Biochemist: Our target is acidic phospholipase A2 from Deinagkistrodon acutus, a snake venom enzyme that cleaves phospholipids.

Its sequence is: SLIQFETLIMKVVKKSGMFWYSAYGCYCGWGGHGRPQDATDRCCFVHDCCYGKVTGCDPKMDSYTYSEENGDIVCGGDDPCKREICECDRVAAVCFRDNLDTYNSDTYWRYPTKNCQEEPDPC

The starting design, an 82-residue minibinder, is: MDFYSFFRELQERAGEPVPLRDFPRMFSLAVRLVLGADDDDDDDDDDEEEEETLRELRRRARRYPYIGRIYFRMARRARRAQ

The two are predicted to dock like this:
């Protein structure tokens, strides 16, 4: 669920996803359009694609099972669809953490929609 | 990453005129409830913080009852899944 996604971002990145990743670039926050602008924006693009592949459950509303092992998030549970959502969220949180070195709020925070008009990459 | 499109969807389904700033605040309170449940055992401080978080979320849920019910349900399910 989106509550769990925010929880994973806070655990892995040590930052609020809703604050730092909800209005960034072309793909973080406001629905997807254009090309991803940097590595962080590409994390969001891939996450959007990942949710788009999920069928049979609701990525925003359905709760999944996970554990923390040696500082890592490990997805579990018996429902394959919910496990798939968990993997989408886990990979995105790790991606955000791994790209903090190039995160650029001056350039990409509240990025103008007019700059997101290029033909999008395929998933 | 659709936090604000999710908030808009809930607003439309609820028929409640919720200001956009109140959705993120209630969402953050629900997330705090889930994070507090994962924590190991500083019982006294955790209990007070959880009670304050519950009190704030309940106060806001009285004004926006459909959204409040959704967030409480999501938080309970997330806590049980841990």
């Amino acid at each position: 669920s989106l509550i769990q996604f925010e929880t994973l971002i806070m655990k892995v990145v040590k930052k609020s996803g809703m604050f730092w990743y909800s209005a960034y670039g072309c793909y973080c926050g406001w629905g997807g359009h254009g090309r991803p602008q940097d590595a962080t924006d590409r994390c969001c693009f891939v996450h959007d694609c990942c949710y788009g592949k999920v069928t049979g459950c609701d990525p925003k509303m359905d709760s999944y099972t996970y554990s923390e092992e040696n500082g890592d998030i490990v997805c579990g549970g018996d429902d394959p669809c919910k496990r798939e959502i968990c993997e989408c969220d886990r990979v995105a949180a790790v991606c955000f953490r791994d790209n903090l070195d190039t995160y650029n709020s001056d350039t990409y925070w509240r990025y103008p929609t007019k700059n997101c008009q290029e033909e999008p990459d395929p998933c | 990453m659709d936090f604000y499109s999710f908030f808009r969807e809930l607003q439309e389904r609820a028929g409640e005129p919720v200001p956009l700033r109140d959705f993120p605040r209630m969402f953050s309170l629900a997330v705090r409830l889930v994070l507090g449940a994962d924590d190991d055992d500083d019982d006294d401080d955790d209990d007070e913080e959880e009670e304050e978080t519950l009190r704030e979320l309940r106060r806001r849920a009285r004004r926006y009852p459909y959204i409040g019910r959704i967030y409480f349900r999501m938080a309970r399910r997330a806590r049980r899944a841990q």

Where does it sit?

Structural biologist: At a pocket lined by target Phe5, Tyr21, Gly29, Asp48 and Phe96, and across the neighboring surface around Ile3, Met18 and Met61. Every structure and outcome here is predicted, and none is measured.

Biochemist: Binder Asp2 hydrogen-bonds to target Gly31, and binder Val31 rests on target Ile3 and Glu6. I can only afford improvements. Does Asp2Tyr/Val31Tyr qualify?

Structural biologist: It doesn't; predicted binding falls sharply. No reliable pose emerges, so crowding by the rings is only a guess.

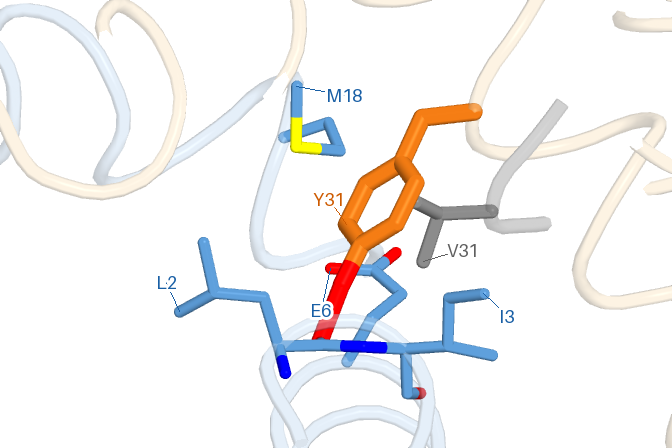
Val31Tyr, with the old side chain gray, the new one orange, and target Leu2, Ile3, Glu6 and Met18 blue. Here and below, any dashes link polar atoms that lie close in one sampled model; the text counts only contacts that most of the models share.

Biochemist: Binder Met1 fills the pocket, while Tyr4, Phe7 and Ala78 touch target Trp30, Met18 and Gln4, respectively. Does Met1Trp/Tyr4Leu/Phe7Leu/Ala78Tyr disrupt association?

Structural biologist: Yes, severely, in the prediction, and placement becomes uncertain. Tryptophan may overfill the pocket, but no edit is isolated.

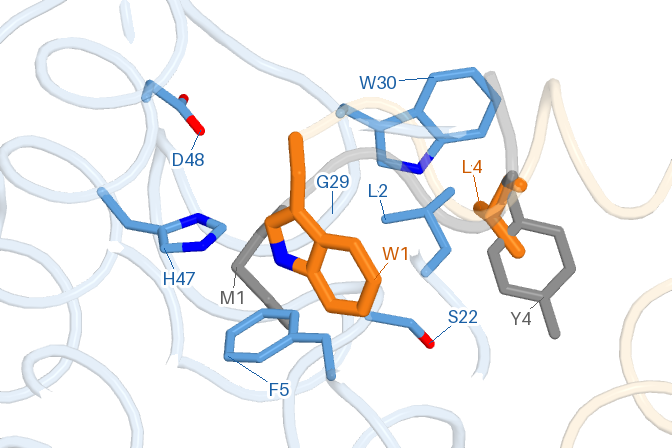
Met1Trp/Tyr4Leu with target Phe5, Trp30 and Asp48.

Biochemist: Met1Leu/Ser28Leu/Asp38His/Ala81Met changes the pocket residue, a salt bridge from binder Asp38 to target Lys11, and two positions with little contact. Is it worth pursuing?

Structural biologist: No, it is predicted to bind far worse, with no dependable pose. Losing the charge pair may contribute.

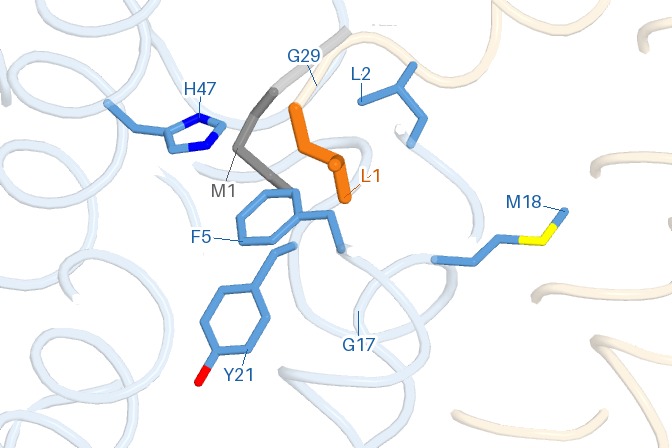
Met1Leu with target Phe5, Tyr21 and His47.

Biochemist: Binder Arg8 and Ala75 only graze target Trp30 and Ile3. Would switching to Arg8Ile/Ala75Leu improve our hit?

Structural biologist: No, it is a large predicted setback. The pose becomes doubtful, which those faint contacts don't explain.

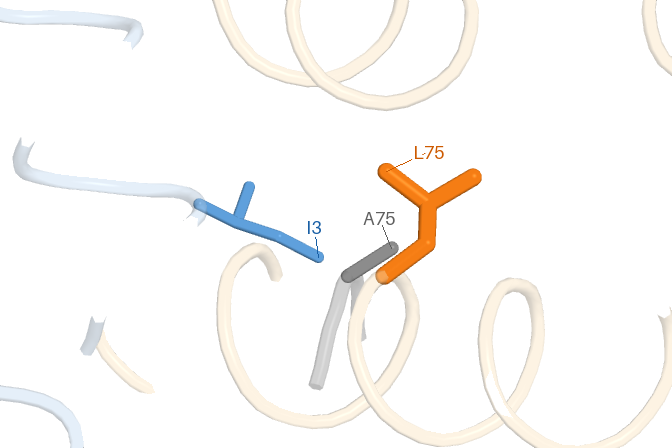
Ala75Leu with target Ile3.

Biochemist: Binder Met1 lies against target Phe5, Tyr21 and Phe96, and binder Arg77 brushes target Ser63. Is Met1Thr/Arg77Asn predicted to be the better binder?

Structural biologist: Yes, far better, making it the best design so far. Threonine touches target Phe5 and Cys44, and its hydroxyl hydrogen-bonds to the backbone of Tyr21 and Gly29. Satisfying those polar groups probably helps, since binder Asn77 remains peripheral, though both edits carry forward.

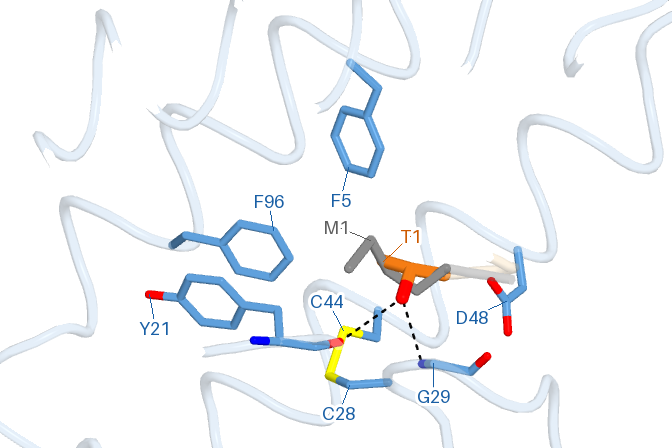
Met1Thr with target Phe5, Tyr21, Gly29 and Asp48.

Biochemist: Thr1Met reverts only that hydrogen-bonding threonine. Does it earn a place in my budget?

Structural biologist: It doesn't; computed binding goes down. Methionine reaches more of the pocket lining, including target Ile9, but lacks the hydroxyl's bonds and loses the backbone bond to target Asp48. Polar anchoring apparently outweighs extra packing.

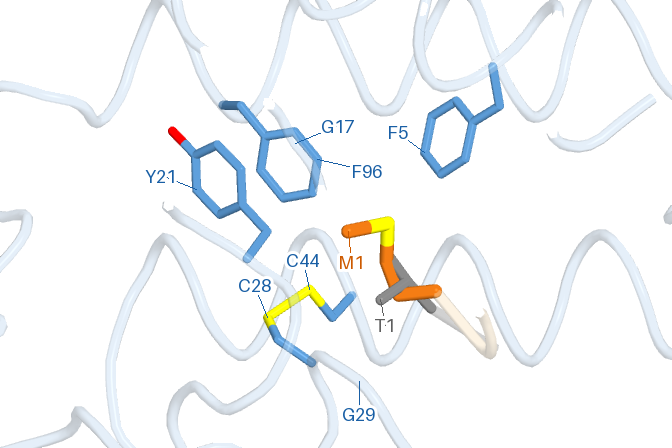
Thr1Met with target Phe5, Tyr21 and Phe96.

Biochemist: Binder Phe3 nestles against target Phe5, Met18 and Ser22. Does Phe3Ser/Val31Met/Asp38Gln/Ala75Trp, which also alters contacts with target Ile3, Glu6 and Lys11, disrupt association?

Structural biologist: Yes, modelled association suffers badly, leaving no trustworthy pose. Removing both an aromatic ring and a salt bridge could be responsible.

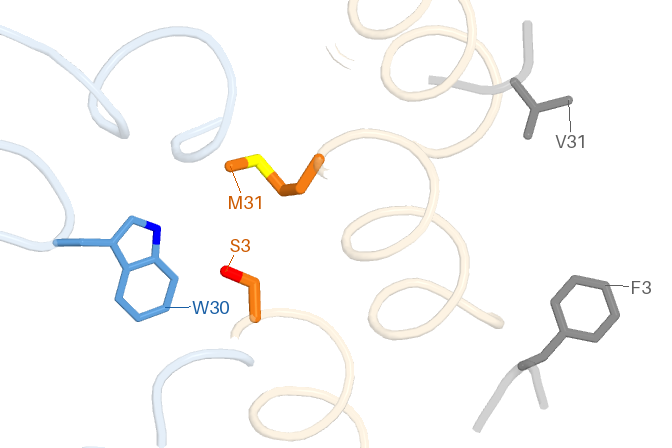
Phe3Ser/Val31Met with target Trp30.

Biochemist: Binder Leu35 meets target Thr7 and Met10, and binder Met74 meets target Ile3 and Met61. Is Leu35Ile/Met74Ile worth pursuing?

Structural biologist: No, expected binding is far worse and the placement unreliable. Isoleucine is also hydrophobic, but its branching near the backbone may fit these helical positions poorly.

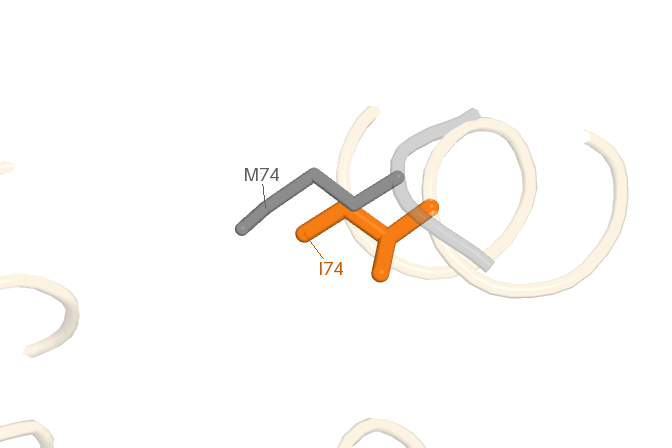
Close-up of the binder's Met74Ile edit.

Biochemist: Binder Tyr4 leans on target Ser22 and Trp30. Would adopting Tyr4Arg improve our hit?

Structural biologist: Yes, a slight predicted improvement, so it carries forward. Arginine keeps both contacts, lies against target Gly29 and hydrogen-bonds to the backbone of Ser22. Its long stem seems to replace the ring's packing while its tip supplies a donor.

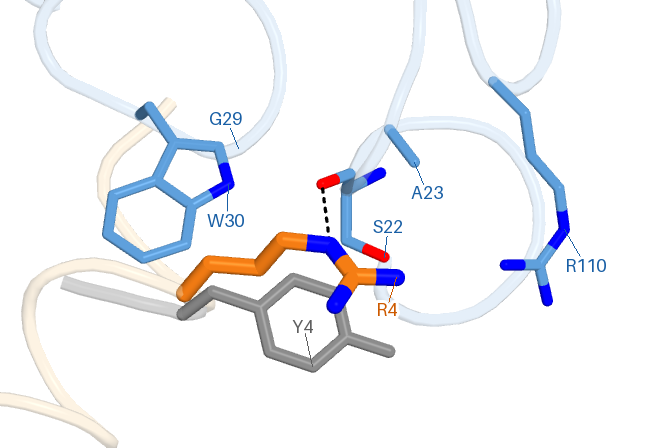
Tyr4Arg with target Ser22, Gly29 and Trp30.

Biochemist: Binder Phe3 and Pro24 both touch target Met18, while binder Asp39 and Ile67 make no steady contact. Is Phe3Tyr/Pro24Val/Asp39Ser/Ile67Val predicted to bind better?

Structural biologist: Yes, predicted better, and it becomes the best design so far. Tyrosine retains aromatic packing and adds a hydrogen bond to target Glu6, while binder Val24 still touches target Met18. The new bond is a plausible cause, but no candidate isolates it.

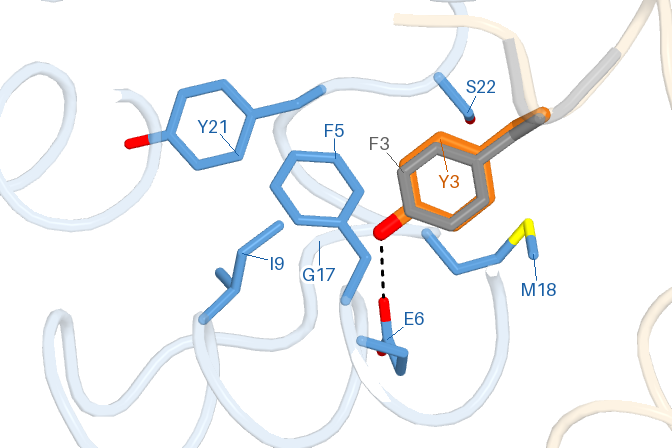
Phe3Tyr with target Phe5, Glu6 and Met18.

Biochemist: Binder Arg8 now rests on target Trp30, and binder Ile70 on target Met61. Does Arg8Glu/Asp43Gly/Glu51Ala/Ile70Thr, whose middle two edits lie outside the interface, qualify for my budget?

Structural biologist: It doesn't; predicted binding drops. Both contacts persist, but hydrogen bonds from the binder's backbone to target Trp30, Ser63 and Thr65 disappear. Which edit causes that is unclear.

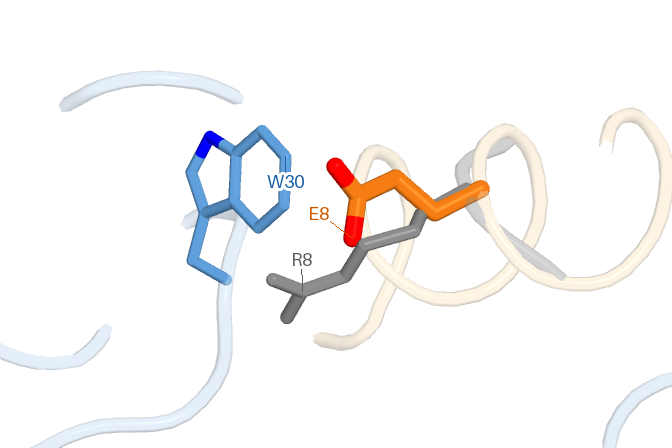
Arg8Glu with target Trp30.

Biochemist: Binder Phe6 covers target Leu2, Lys60 and Met61. Thr1Asn/Phe6Val/Arg8Trp/Val31Tyr also changes the pocket anchor and contacts with target Trp30, Ile3 and Glu6. Does it disrupt association?

Structural biologist: Yes, the predicted disruption is severe, with no convincing pose. Valine may leave a gap, and asparagine may not reproduce threonine's bonding geometry.

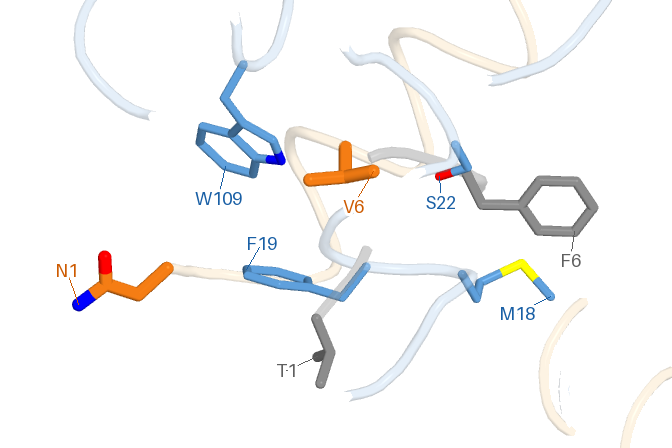
Thr1Asn/Phe6Val with target Met18, Phe19, Ser22 and Trp109.

Biochemist: Thr1Asn/Arg8Val/Met74Phe/Gln82Trp replaces the anchor, residues touching target Trp30, Ile3 and Met61, and one skimming target Tyr66. Is it worth pursuing?

Structural biologist: No, it is modelled to bind far worse and cannot be placed reliably. Both candidates with Thr1Asn fare badly, but their other edits prevent blaming it alone.

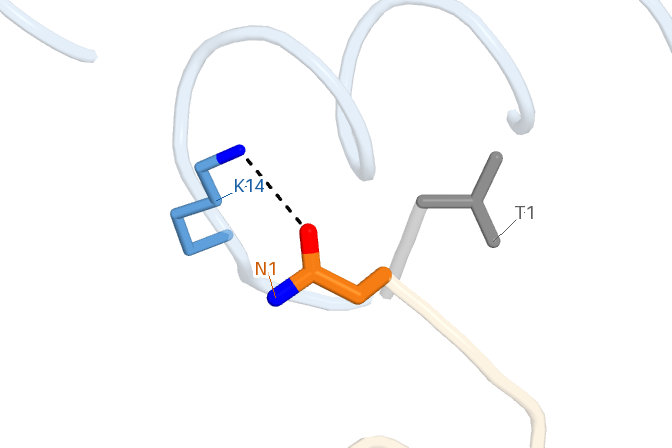
Thr1Asn with target Lys14.

Biochemist: Binder Ser5 shares a backbone hydrogen bond with target Gly29. Would swapping the best design so far for Ser5Tyr help?

Structural biologist: No, that is a predicted setback. Tyrosine gains packing and a hydrogen bond with target Trp30, but binder Thr1, Phe6 and Glu9 lose their respective links to target Trp30, Met61 and Lys60. The ring probably displaces its neighbors.

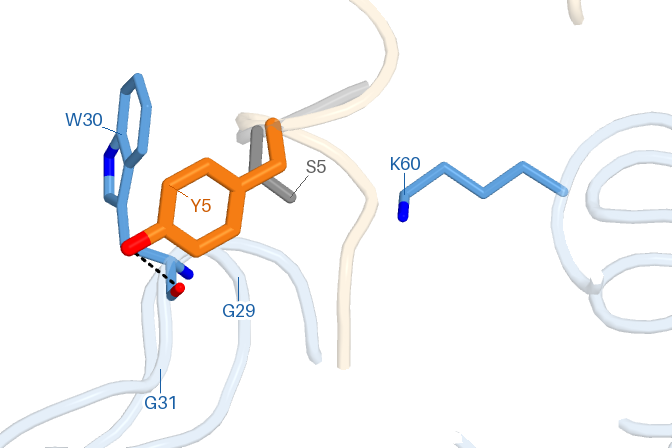
Ser5Tyr with target Gly29, Trp30 and Lys60.

Biochemist: Binder Val34 touches target Ile3, and binder Arg73 has no steady target partner. Is Val34Met/Arg73Tyr predicted to be the better binder?

Structural biologist: No, predicted far worse, with an uncertain pose. Methionine might be too long here, but no contacts establish that.

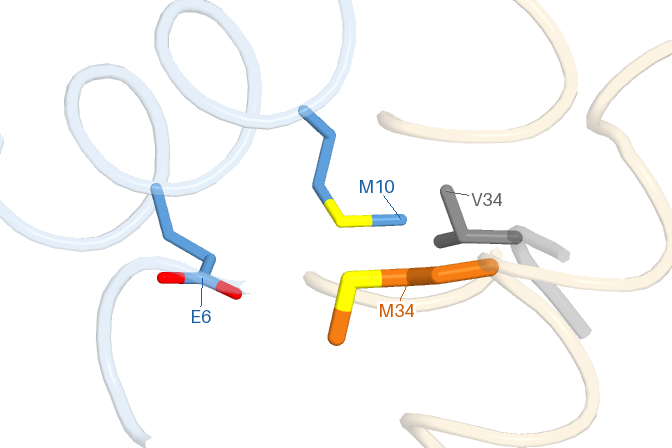
Val34Met with target Glu6 and Met10.

Biochemist: Binder Thr1 still bonds to target Tyr21 and Gly29. Does Thr1Met merit my budget in this newer background?

Structural biologist: It doesn't; computed binding falls steeply. The backbone bond to target Asp48 survives this time, but the hydroxyl's bonds and a backbone bond to target Tyr27 vanish again, making those losses the likelier explanation.

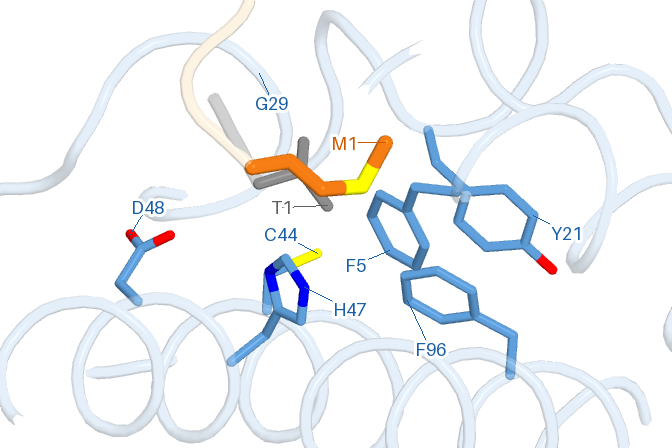
Thr1Met with target Tyr21, Gly29 and Asp48.

Biochemist: Binder Ile70 sits against target Met61, and binder Asn77 hardly reaches target Ser63. Does Ile70Thr/Asn77Glu disrupt association?

Structural biologist: Yes, predicted association weakens. Glutamate hydrogen-bonds to target Ser63, but threonine only skims target Met61, and the binder's second helix loses some packing against target Ile3 and Thr7. The new bond apparently cannot compensate.

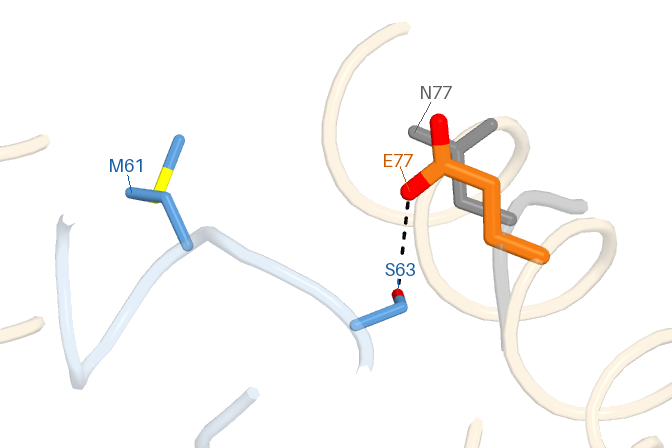
Asn77Glu with target Met61 and Ser63.

Biochemist: Which design is best overall?

Structural biologist: The one carrying Met1Thr/Phe3Tyr/Tyr4Arg/Pro24Val/Asp39Ser/Ile67Val/Arg77Asn. It is predicted to bind far better than the start, with a confidently modelled interface.

Its sequence is: TDYRSFFRELQERAGEPVPLRDFVRMFSLAVRLVLGADSDDDDDDDDEEEEETLRELRRRARRYPYVGRIYFRMARNARRAQ

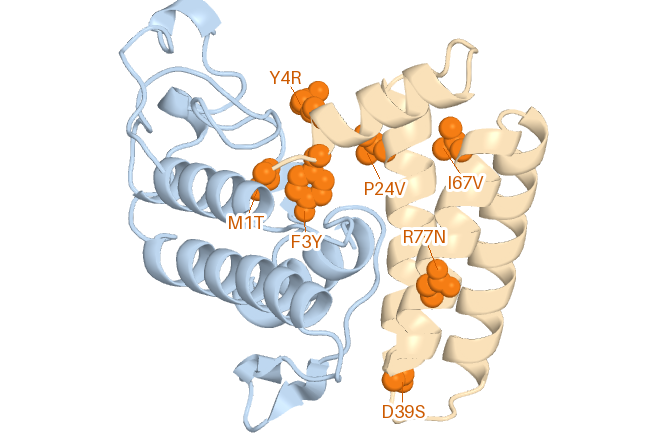
The final complex, with the target pale blue, the binder pale orange, and side chains that differ from the start as orange spheres.

Biochemist: So what does this target want from a binder?

Structural biologist: The predictions favor an amino terminus that hydrogen-bonds inside the pocket, most clearly through binder Thr1. Next along the binder, they favor an aromatic ring at position 3, perhaps with a hydroxyl for target Glu6, a slight preference for arginine at 4, and small serine over tyrosine at 5.

Around that anchor, the favored design keeps hydrophobic binder residues: Phe6, Ile70 and Met74 against target Met61; Phe7, Val24 and Phe27 against target Met18; and Val31, Val34 and Leu35 along the target's first helix. Binder Glu9 and Asp38 pair with target Lys60 and Lys11.

The predictions argue against methionine at position 1, and against gaining one contact at the expense of its neighbors. They also disfavor enlarging or reshaping the helical packing residues, though that evidence comes only from combined edits.